# Mutating a minibinder against a DUF2285 domain

The target is a DUF2285 domain-containing protein from Alphaproteobacteria. Its binding site is a largely helical surface where aromatic and aliphatic side chains lie among charged ones.

Target sequence: MSDPADVPGEHIPLDTAELTDYDRAHFKHYIMMLDGDAAGASWQEIMRIVFQVDPDADPARCKRRFDAHLSRARWMTRKGYKQLLDEHR

Starting minibinder, 91 residues: MSKKEFYEAIKRRKEAEKEFGEDPELMFFIKLVFFLSFLIKQGLLKEPNGIILSSKNMKITYTKDKNGKEKLELEYTDKKGKKYKFRNDIN

Computed backbone of the complex, before any changes:
Amino acid sequence: MSDPADVPGEHIPLDTAELTDYDRAHFKHYIMMLDGDAAGASWQEIMRIVFQVDPDADPARCKRRFDAHLSRARWMTRKGYKQLLDEHR
Amino acid sequence: MSKKEFYEAIKRRKEAEKEFGEDPELMFFIKLVFFLSFLIKQGLLKEPNGIILSSKNMKITYTKDKNGKEKLELEYTDKKGKKYKFRNDIN
Repeated sequence: MSDPADVPGEHIPLDTAELTDYDRAHFKHYIMMLDGDAAGASWQEIMRIVFQVDPDADPARCKRRFDAHLSRARWMTRKGYKQLLDEHR
Repeated sequence: MSKKEFYEAIKRRKEAEKEFGEDPELMFFIKLVFFLSFLIKQGLLKEPNGIILSSKNMKITYTKDKNGKEKLELEYTDKKGKKYKFRNDIN
């Protein structure tokens, strides 16, 4: 659990070589972001649908959150999922 | 992927959570099926037909038929011995 207030995507994932507890808690959000990105959905639509936030309230912050999470989701496609597999063997 | 496909994928994930969400280990393997499906659909992962991952209590099988239809199938056995199957059509 990354936040007692239960606000998914409120924080920025760490840019690290290792899978974090934040990543484990957000695995489903990463999958949905990747789907949205592949579908050509805008960053605003993805943030609204996946993280249930209003991108117009603070667009610069929301865009930074989007960029950081999408970047981490892409790392999950290259490296992170293998670490998840190792944890569940 | 189209926008329509995106919304259908969200619906599919919500349905899986509703049906299987009380078993965290099962739900993790279902999420893994969705993630591996994404990798295969995007050409980031290429597998031959057959079992692509297995352990004592689960198996994920990839199938591509002669018509190009692709799927992943999860077989899972919980700690009480109850068996589950979950299928995701990739295309």

The binder's first helix lay against the target's Asp35 to Ile49, while its second faced Phe27, Ile31 and the stretch from Met76 to His88. All structures and outcomes here came from computation, and no affinity was measured. Each round mutated the running best and was compared with it.

## Round 1: phenylalanine 6 to methionine

Binder Phe6, in the first helix, rested against the target's Asp35, Gly36, Ala39, Ala41 and Ile49. With methionine there, the design came out far behind in the prediction. Met6 kept only Gly36 and Ala41, suggesting that a slim chain could not fill the space left by the target's small residues.

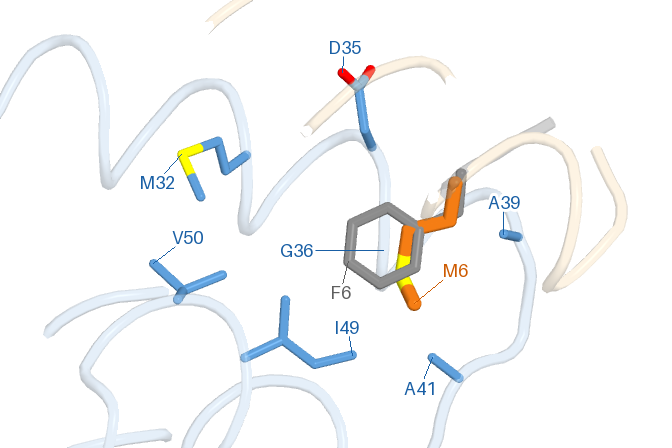
Phenylalanine 6 to methionine near target Gly36, Ala41 and Ile49, with the old side chain gray, the new one orange and target residues blue. Here and below, any dashes link polar atoms that lie close in one sampled model; a bond that most other predictions lack is treated as absent in the text.

## Round 2: tyrosine 7 to leucine, glutamate 73 to aspartate

Binder Tyr7 hydrogen-bonded to target Glu45 and touched Ile49, while Glu73, on a strand, had no lasting target contact. The prediction came out about level. Leu7 lost the hydrogen bond and only grazed Ile49, so the tyrosine seemed dispensable.

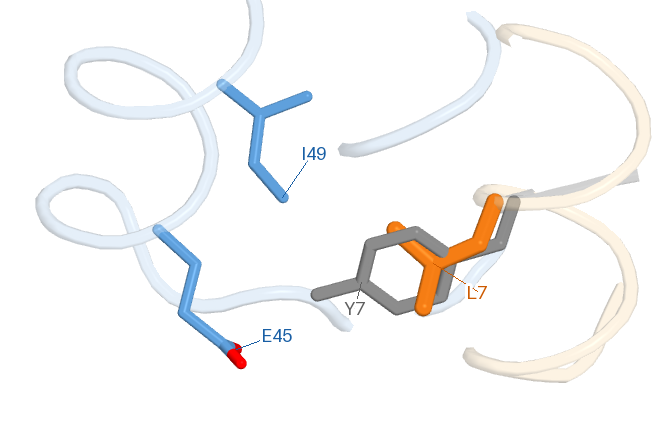
Tyrosine 7 to leucine beside target Glu45 and Ile49.

## Round 3: phenylalanine 29 to asparagine, phenylalanine 38 to leucine

In the binder's second helix, Phe29 leaned on target His88 and Phe38 on Leu34. This pair fell behind in the prediction. Leu38 still reached Leu34, but polar Asn29 let go of His88, making it the likelier cause.

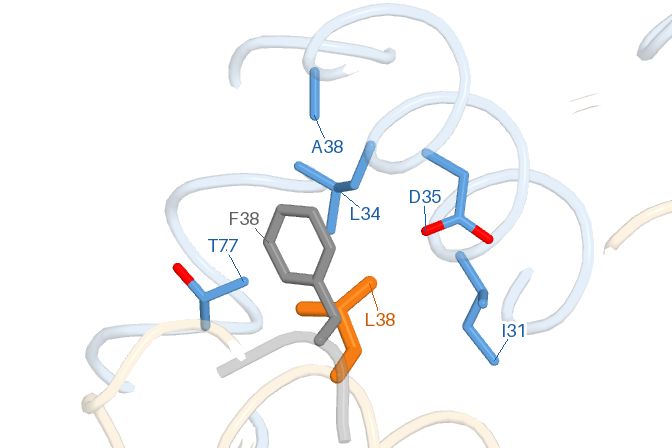
Phenylalanine 38 to leucine near target Ile31, Leu34 and Asp35.

## Round 4: phenylalanine 29 to leucine, serine 37 to lysine, asparagine 88 to isoleucine

Of these binder residues, only Phe29 steadily touched the target, at His88. The variant came out behind. None of the replacements made a lasting contact; losing His88 may have mattered, as might effects within the binder.

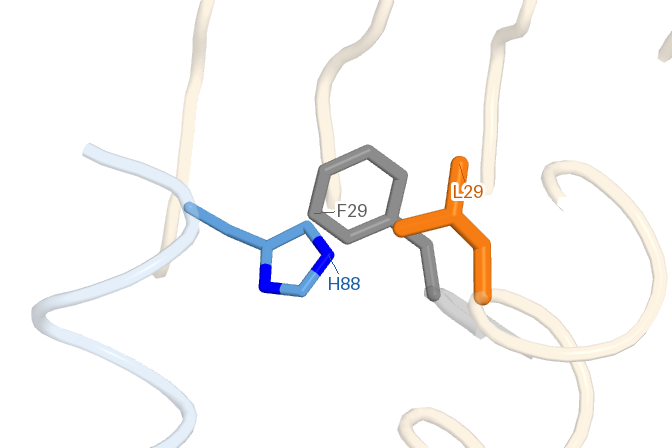
Phenylalanine 29 to leucine beside target His88.

## Round 5: phenylalanine 6 to tryptophan

Binder Phe6 still sat among the target's Gly36, Ala39, Ala41 and Ile49. Tryptophan came out ahead in the prediction and became the running best. Trp6 added contacts with Glu45 and Ile46 and hydrogen-bonded to the backbone of Met32. Its larger ring probably filled the hollow better, while offering an NH donor that phenylalanine lacks.

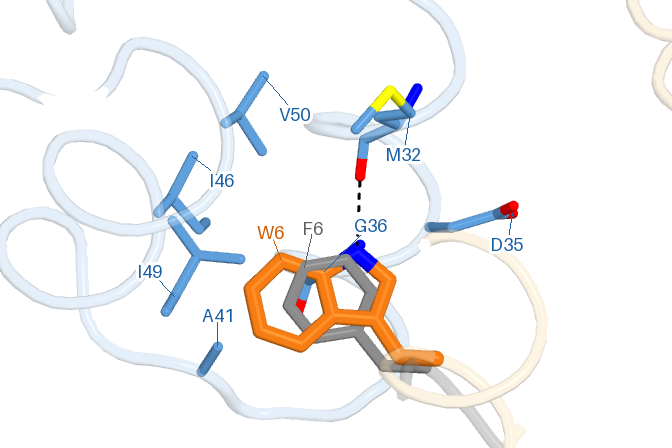
Phenylalanine 6 to tryptophan among target Met32, Gly36, Ile46 and Ile49.

## Round 6: glutamate 17 to proline, leucine 36 to glutamine, leucine 39 to tyrosine

Binder Glu17 formed a salt bridge with target Lys28, Leu36 touched Leu85, and Leu39 met Thr77 and Tyr81. The prediction put the variant far behind, and could not place it reliably on the target. Proline can break a helix, glutamine weakens nonpolar packing and tyrosine needs extra room, so any of them could have contributed.

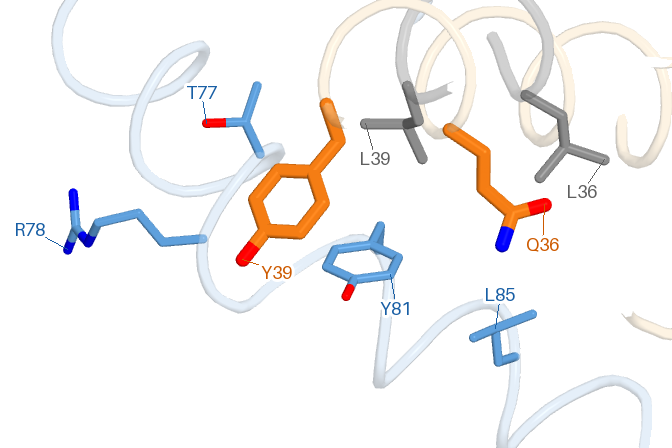
Leucine 39 to tyrosine and leucine 36 to glutamine near target Thr77, Tyr81 and Leu85.

## Round 7: isoleucine 10 to leucine, arginine 13 to glutamine

In the first helix, binder Ile10 touched target Met32, while Arg13 lay against Ile31 and paired with Asp35. Together the mutations came out ahead and were carried forward. Both new residues contacted Met32, and the binder's Phe28 and Leu32 regained target Leu84 and Leu85, respectively. Better seating of the helices may have outweighed the lost salt bridge, though neither mutation was tested alone.

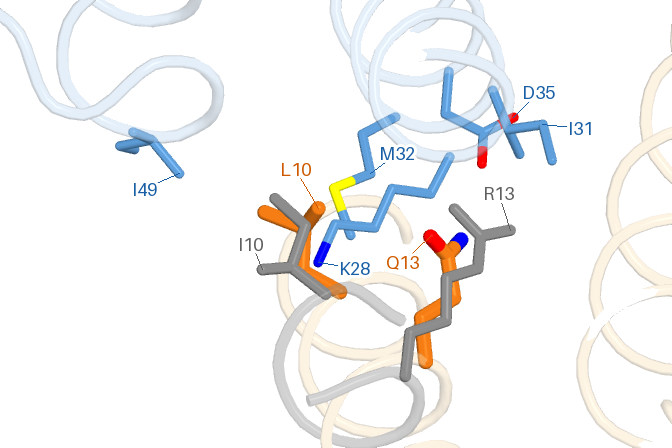
Arginine 13 to glutamine and isoleucine 10 to leucine near target Ile31, Met32 and Asp35.

## Round 8: tryptophan 6 to arginine

Binder Trp6 filled the hollow around target Gly36 and bonded to the Met32 backbone. Arginine left the design far behind in the prediction. The binder shifted, and Arg6 merely brushed Asp35 and Ala39. Despite the nearby acids, a flexible, charged chain apparently could not replace a broad ring.

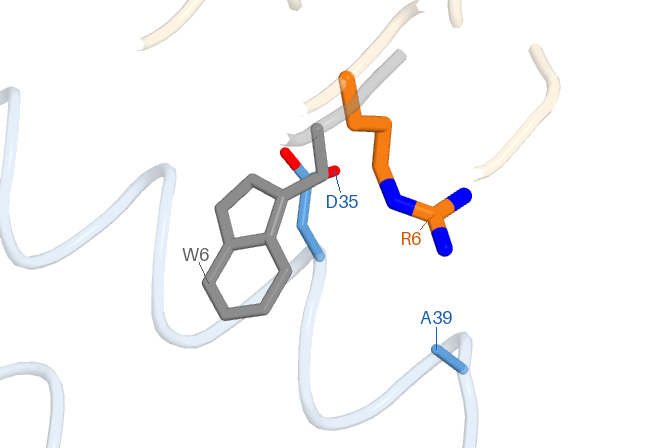
Tryptophan 6 to arginine near target Asp35 and Ala39, with the old binder laid onto the new pose.

## Round 9: aspartate 89 to glutamate

Binder Asp89, in the last strand, had no regular contact with the target. Lengthening it left the prediction essentially unchanged. Glu89 also stayed clear of the interface and carried the same charge, which probably explains the tie.

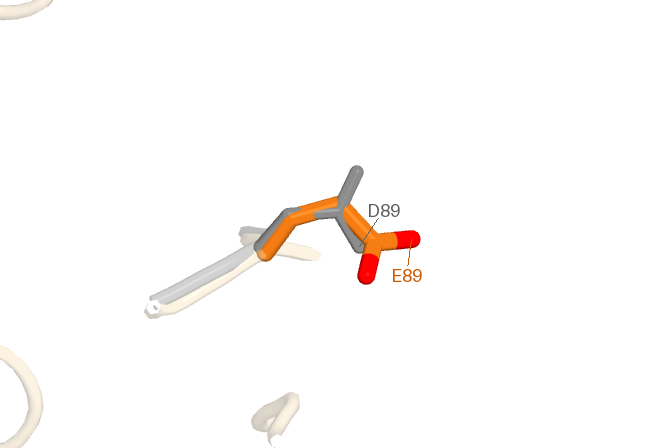
Aspartate 89 to glutamate, with no target residue close enough to draw.

## Round 10: lysine 3 to glutamate, lysine 31 to arginine, phenylalanine 38 to leucine

Binder Lys3 touched target Ala41 and paired with Glu45. Lys31 lay along Phe27 and Lys28, and Phe38 met Leu34 and Asp35. The variant finished roughly even with the running best. Glu3 now faced a like charge in Glu45, as did Arg31 in Lys28, and Leu38 kept only Leu34. Unless the effects offset one another, neither the salt bridge nor the ring at 38 was essential.

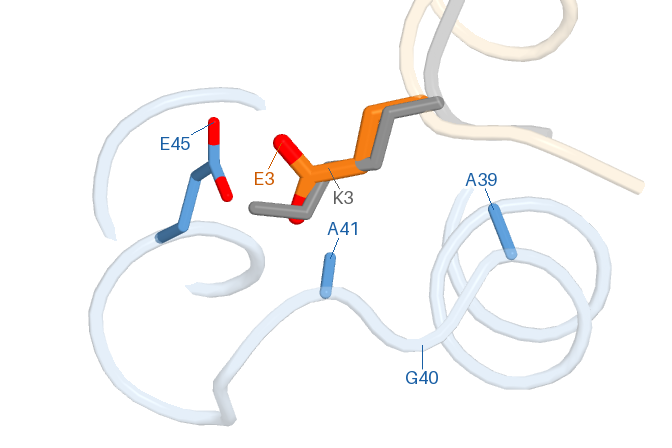
Lysine 3 to glutamate near target Ala41 and Glu45.

## Round 11: glutamine 13 to histidine, phenylalanine 34 to tyrosine

Binder Gln13 touched target Met32, and Phe34 just skimmed Ile31. The pair came out behind in the prediction. His13 and Tyr34 kept those same contacts, which left the loss unexplained.

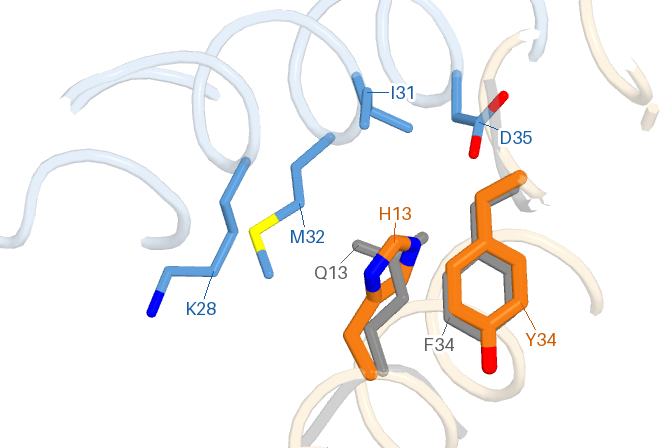
Glutamine 13 to histidine and phenylalanine 34 to tyrosine near target Ile31 and Met32.

## Round 12: lysine 46 to glutamate, serine 54 to glutamate

Neither binder Lys46, in a loop, nor Ser54, on the first strand, held on to the target. The outcome was about level. Both glutamates likewise stayed off the interface, where added negative charge seemed to matter little.

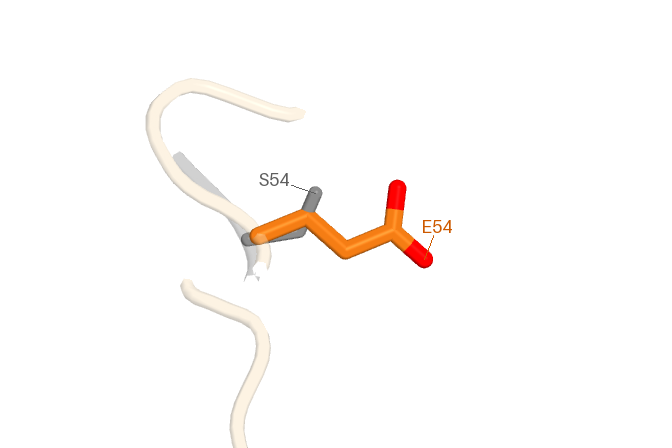
Serine 54 to glutamate, with no target residue near enough to show.

## Round 13: leucine 10 to tyrosine, leucine 39 to isoleucine

Binder Leu10 rested on target Met32, and Leu39 on Thr77 and Tyr81. This variant came out far behind. Tyr10 hydrogen-bonded to Gln52 and the Ile49 backbone, and Ile39 kept leucine's partners, but binder Phe28 lost target Leu84. The bulky tyrosine or the β-branched isoleucine may have unsettled the helices; new hydrogen bonds did not ensure a better prediction.

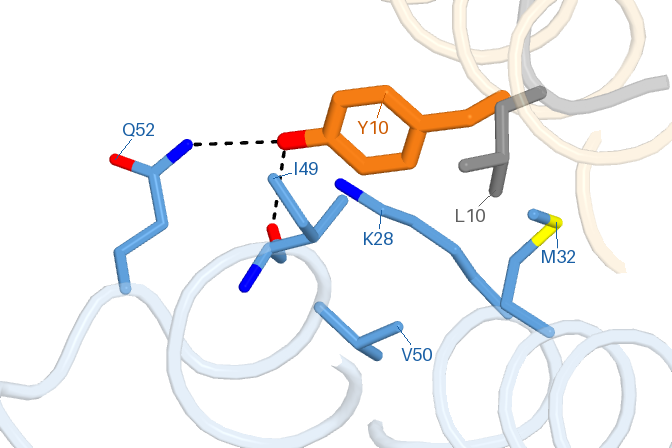
Leucine 10 to tyrosine near target Met32, Ile49 and Gln52.

## Round 14: leucine 32 to lysine

Binder Leu32, in the second helix, made a nonpolar contact with target Leu85. With lysine, the design dropped far behind in the prediction. Lys32 traded Leu85 for Leu84 and His88, hydrogen-bonding to the latter, while binder Phe28 lost target Phe27 and Leu84. Putting a charge into this hydrophobic cluster probably cost more than the bond returned.

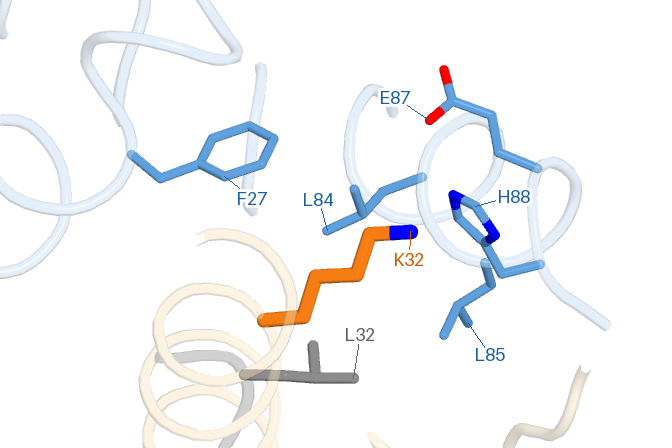
Leucine 32 to lysine among target Phe27, Leu84, Leu85 and His88.

## Round 15: methionine 1 to isoleucine, leucine 45 to asparagine

Binder Met1 covered target Asp35, Ala38 and Ala39, while Leu45, in a loop, lightly touched Tyr81. The prediction placed this pair far behind. Ile1 lost Ala38 and Asn45 still grazed Tyr81, changes too modest to explain the drop. Leu45 may have supported the binder's own fold.

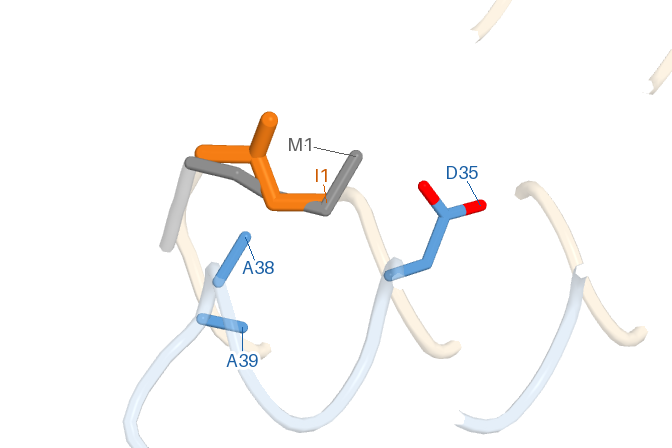
Methionine 1 to isoleucine beside target Asp35, Ala38 and Ala39.

## Round 16: methionine 1 to isoleucine, tryptophan 6 to histidine, leucine 39 to valine

Binder Met1 lay over target Ala38 and Ala39, Trp6 occupied the Gly36 hollow, and Leu39 met Thr77 and Tyr81. The variant came out far behind, with its position on the target uncertain. The smaller, more polar histidine was a plausible cause given earlier results at position 6, but the other mutations could have shared the blame.

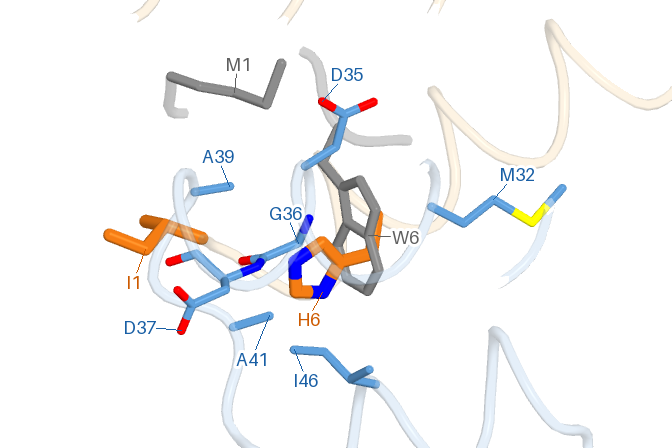
Tryptophan 6 to histidine and methionine 1 to isoleucine near target Asp35, Gly36 and Ala39, with the variant laid onto the earlier design's pose.

## Round 17: phenylalanine 29 to leucine, lysine 31 to tyrosine, serine 54 to glutamate

Binder Phe29 touched target His88, Lys31 lay along Phe27 and Lys28, and Ser54 had no stable partner. The combination came out ahead in the prediction and became the running best. Tyr31 kept lysine's contacts and added Ile31, Glu54 brushed Arg89, and Leu29 held His88, unlike in round 4. An uncharged ring plausibly suited the surface beside Phe27 and the positive Lys28, although no variant isolated its contribution.

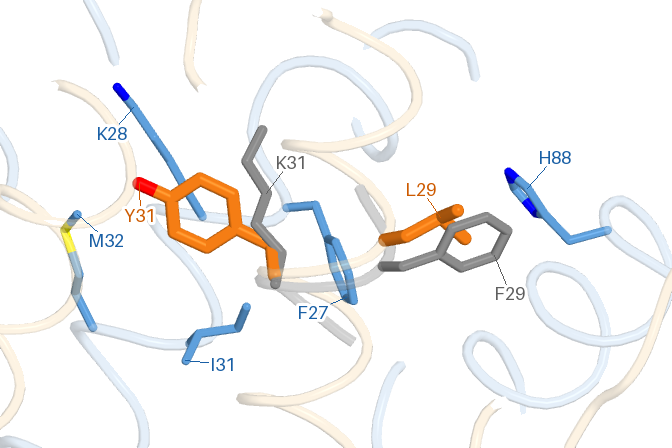
Lysine 31 to tyrosine and phenylalanine 29 to leucine near target Phe27, Lys28, Ile31 and His88.

## Round 18: phenylalanine 35 to isoleucine, isoleucine 52 to proline

Binder Phe35 nestled among target Phe27, Ile31, Leu34, Met76, Thr77 and Tyr81, while Ile52, on the first strand, skimmed Arg89. These mutations came out behind. Ile35 retained only Ile31, probably leaving the pocket underfilled. Pro52 lost its contact and may also have distorted the strand, since neighboring Leu53 lost target His88.

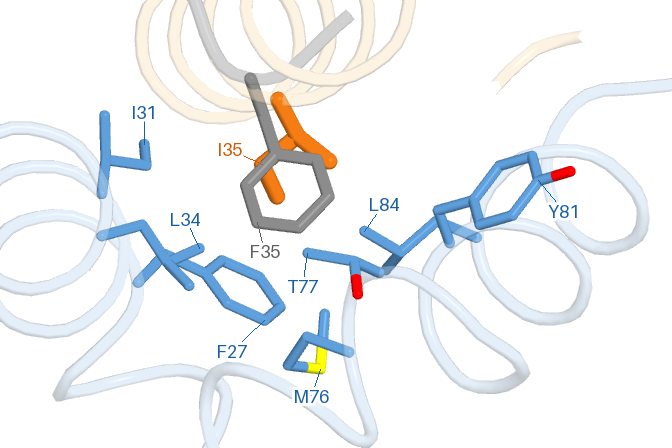
Phenylalanine 35 to isoleucine among target Phe27, Ile31, Met76 and Tyr81.

## Round 19: phenylalanine 35 to tyrosine

Binder Phe35 occupied the largely nonpolar pocket between target Phe27 and Tyr81. Adding a hydroxyl put the design far behind in the prediction. Tyr35 hydrogen-bonded to the backbones of Met76 and Thr77 but lost Leu34, and the binder's Leu29 and Leu53 both lost target His88. The pocket seemed sized for phenylalanine, with the hydroxyl perhaps nudging the binder out of place.

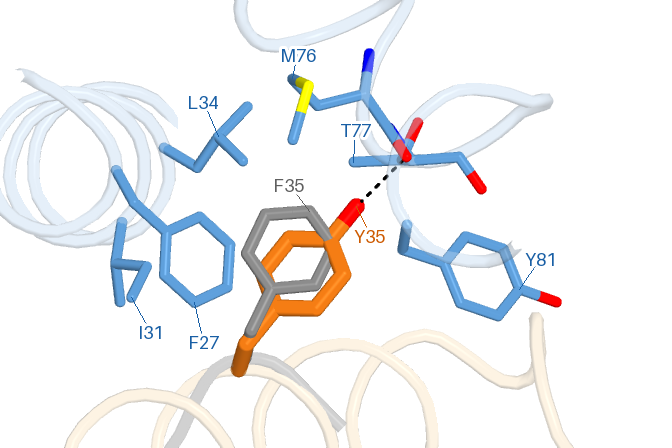
Phenylalanine 35 to tyrosine near target Leu34, Met76 and Thr77.

## What this target wants from a binder

The best design came from round 17 and finished far ahead of the start, with a confidently predicted interface. It carried Trp6, Leu10, Gln13, Leu29, Tyr31 and Glu54.

Final sequence: MSKKEWYEALKRQKEAEKEFGEDPELMFLIYLVFFLSFLIKQGLLKEPNGIILESKNMKITYTKDKNGKEKLELEYTDKKGKKYKFRNDIN

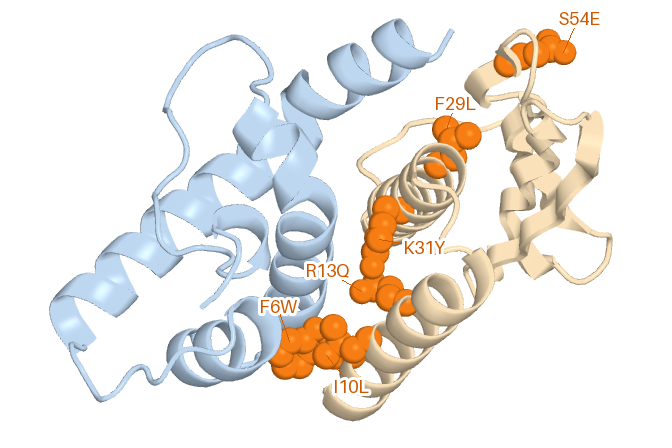
The final complex, with the target pale blue, the binder pale orange and side chains that differ from the start as orange spheres.

The predictions favored an aromatic anchor on each binder helix. Position 6 did best with tryptophan, filling the hollow by target Gly36 and bonding to the Met32 backbone. Position 35 did best with phenylalanine, between target Phe27 and Tyr81.

Around these anchors they favored nonpolar packing, notably binder Leu32 against target Leu85, with Phe28 alongside. On evidence from combined mutations only, they also favored Leu10 and Gln13 near target Met32, Tyr31 by Phe27, a hydrophobic residue at 29 touching His88, and Leu39 against Tyr81.

They disfavored slim or charged side chains at 6, a charge at 32 and a hydroxyl at 35. The binder's polar contacts with target Glu45 appeared negotiable, and extra hydrogen bonds did not rescue variants whose hydrophobic packing had slipped.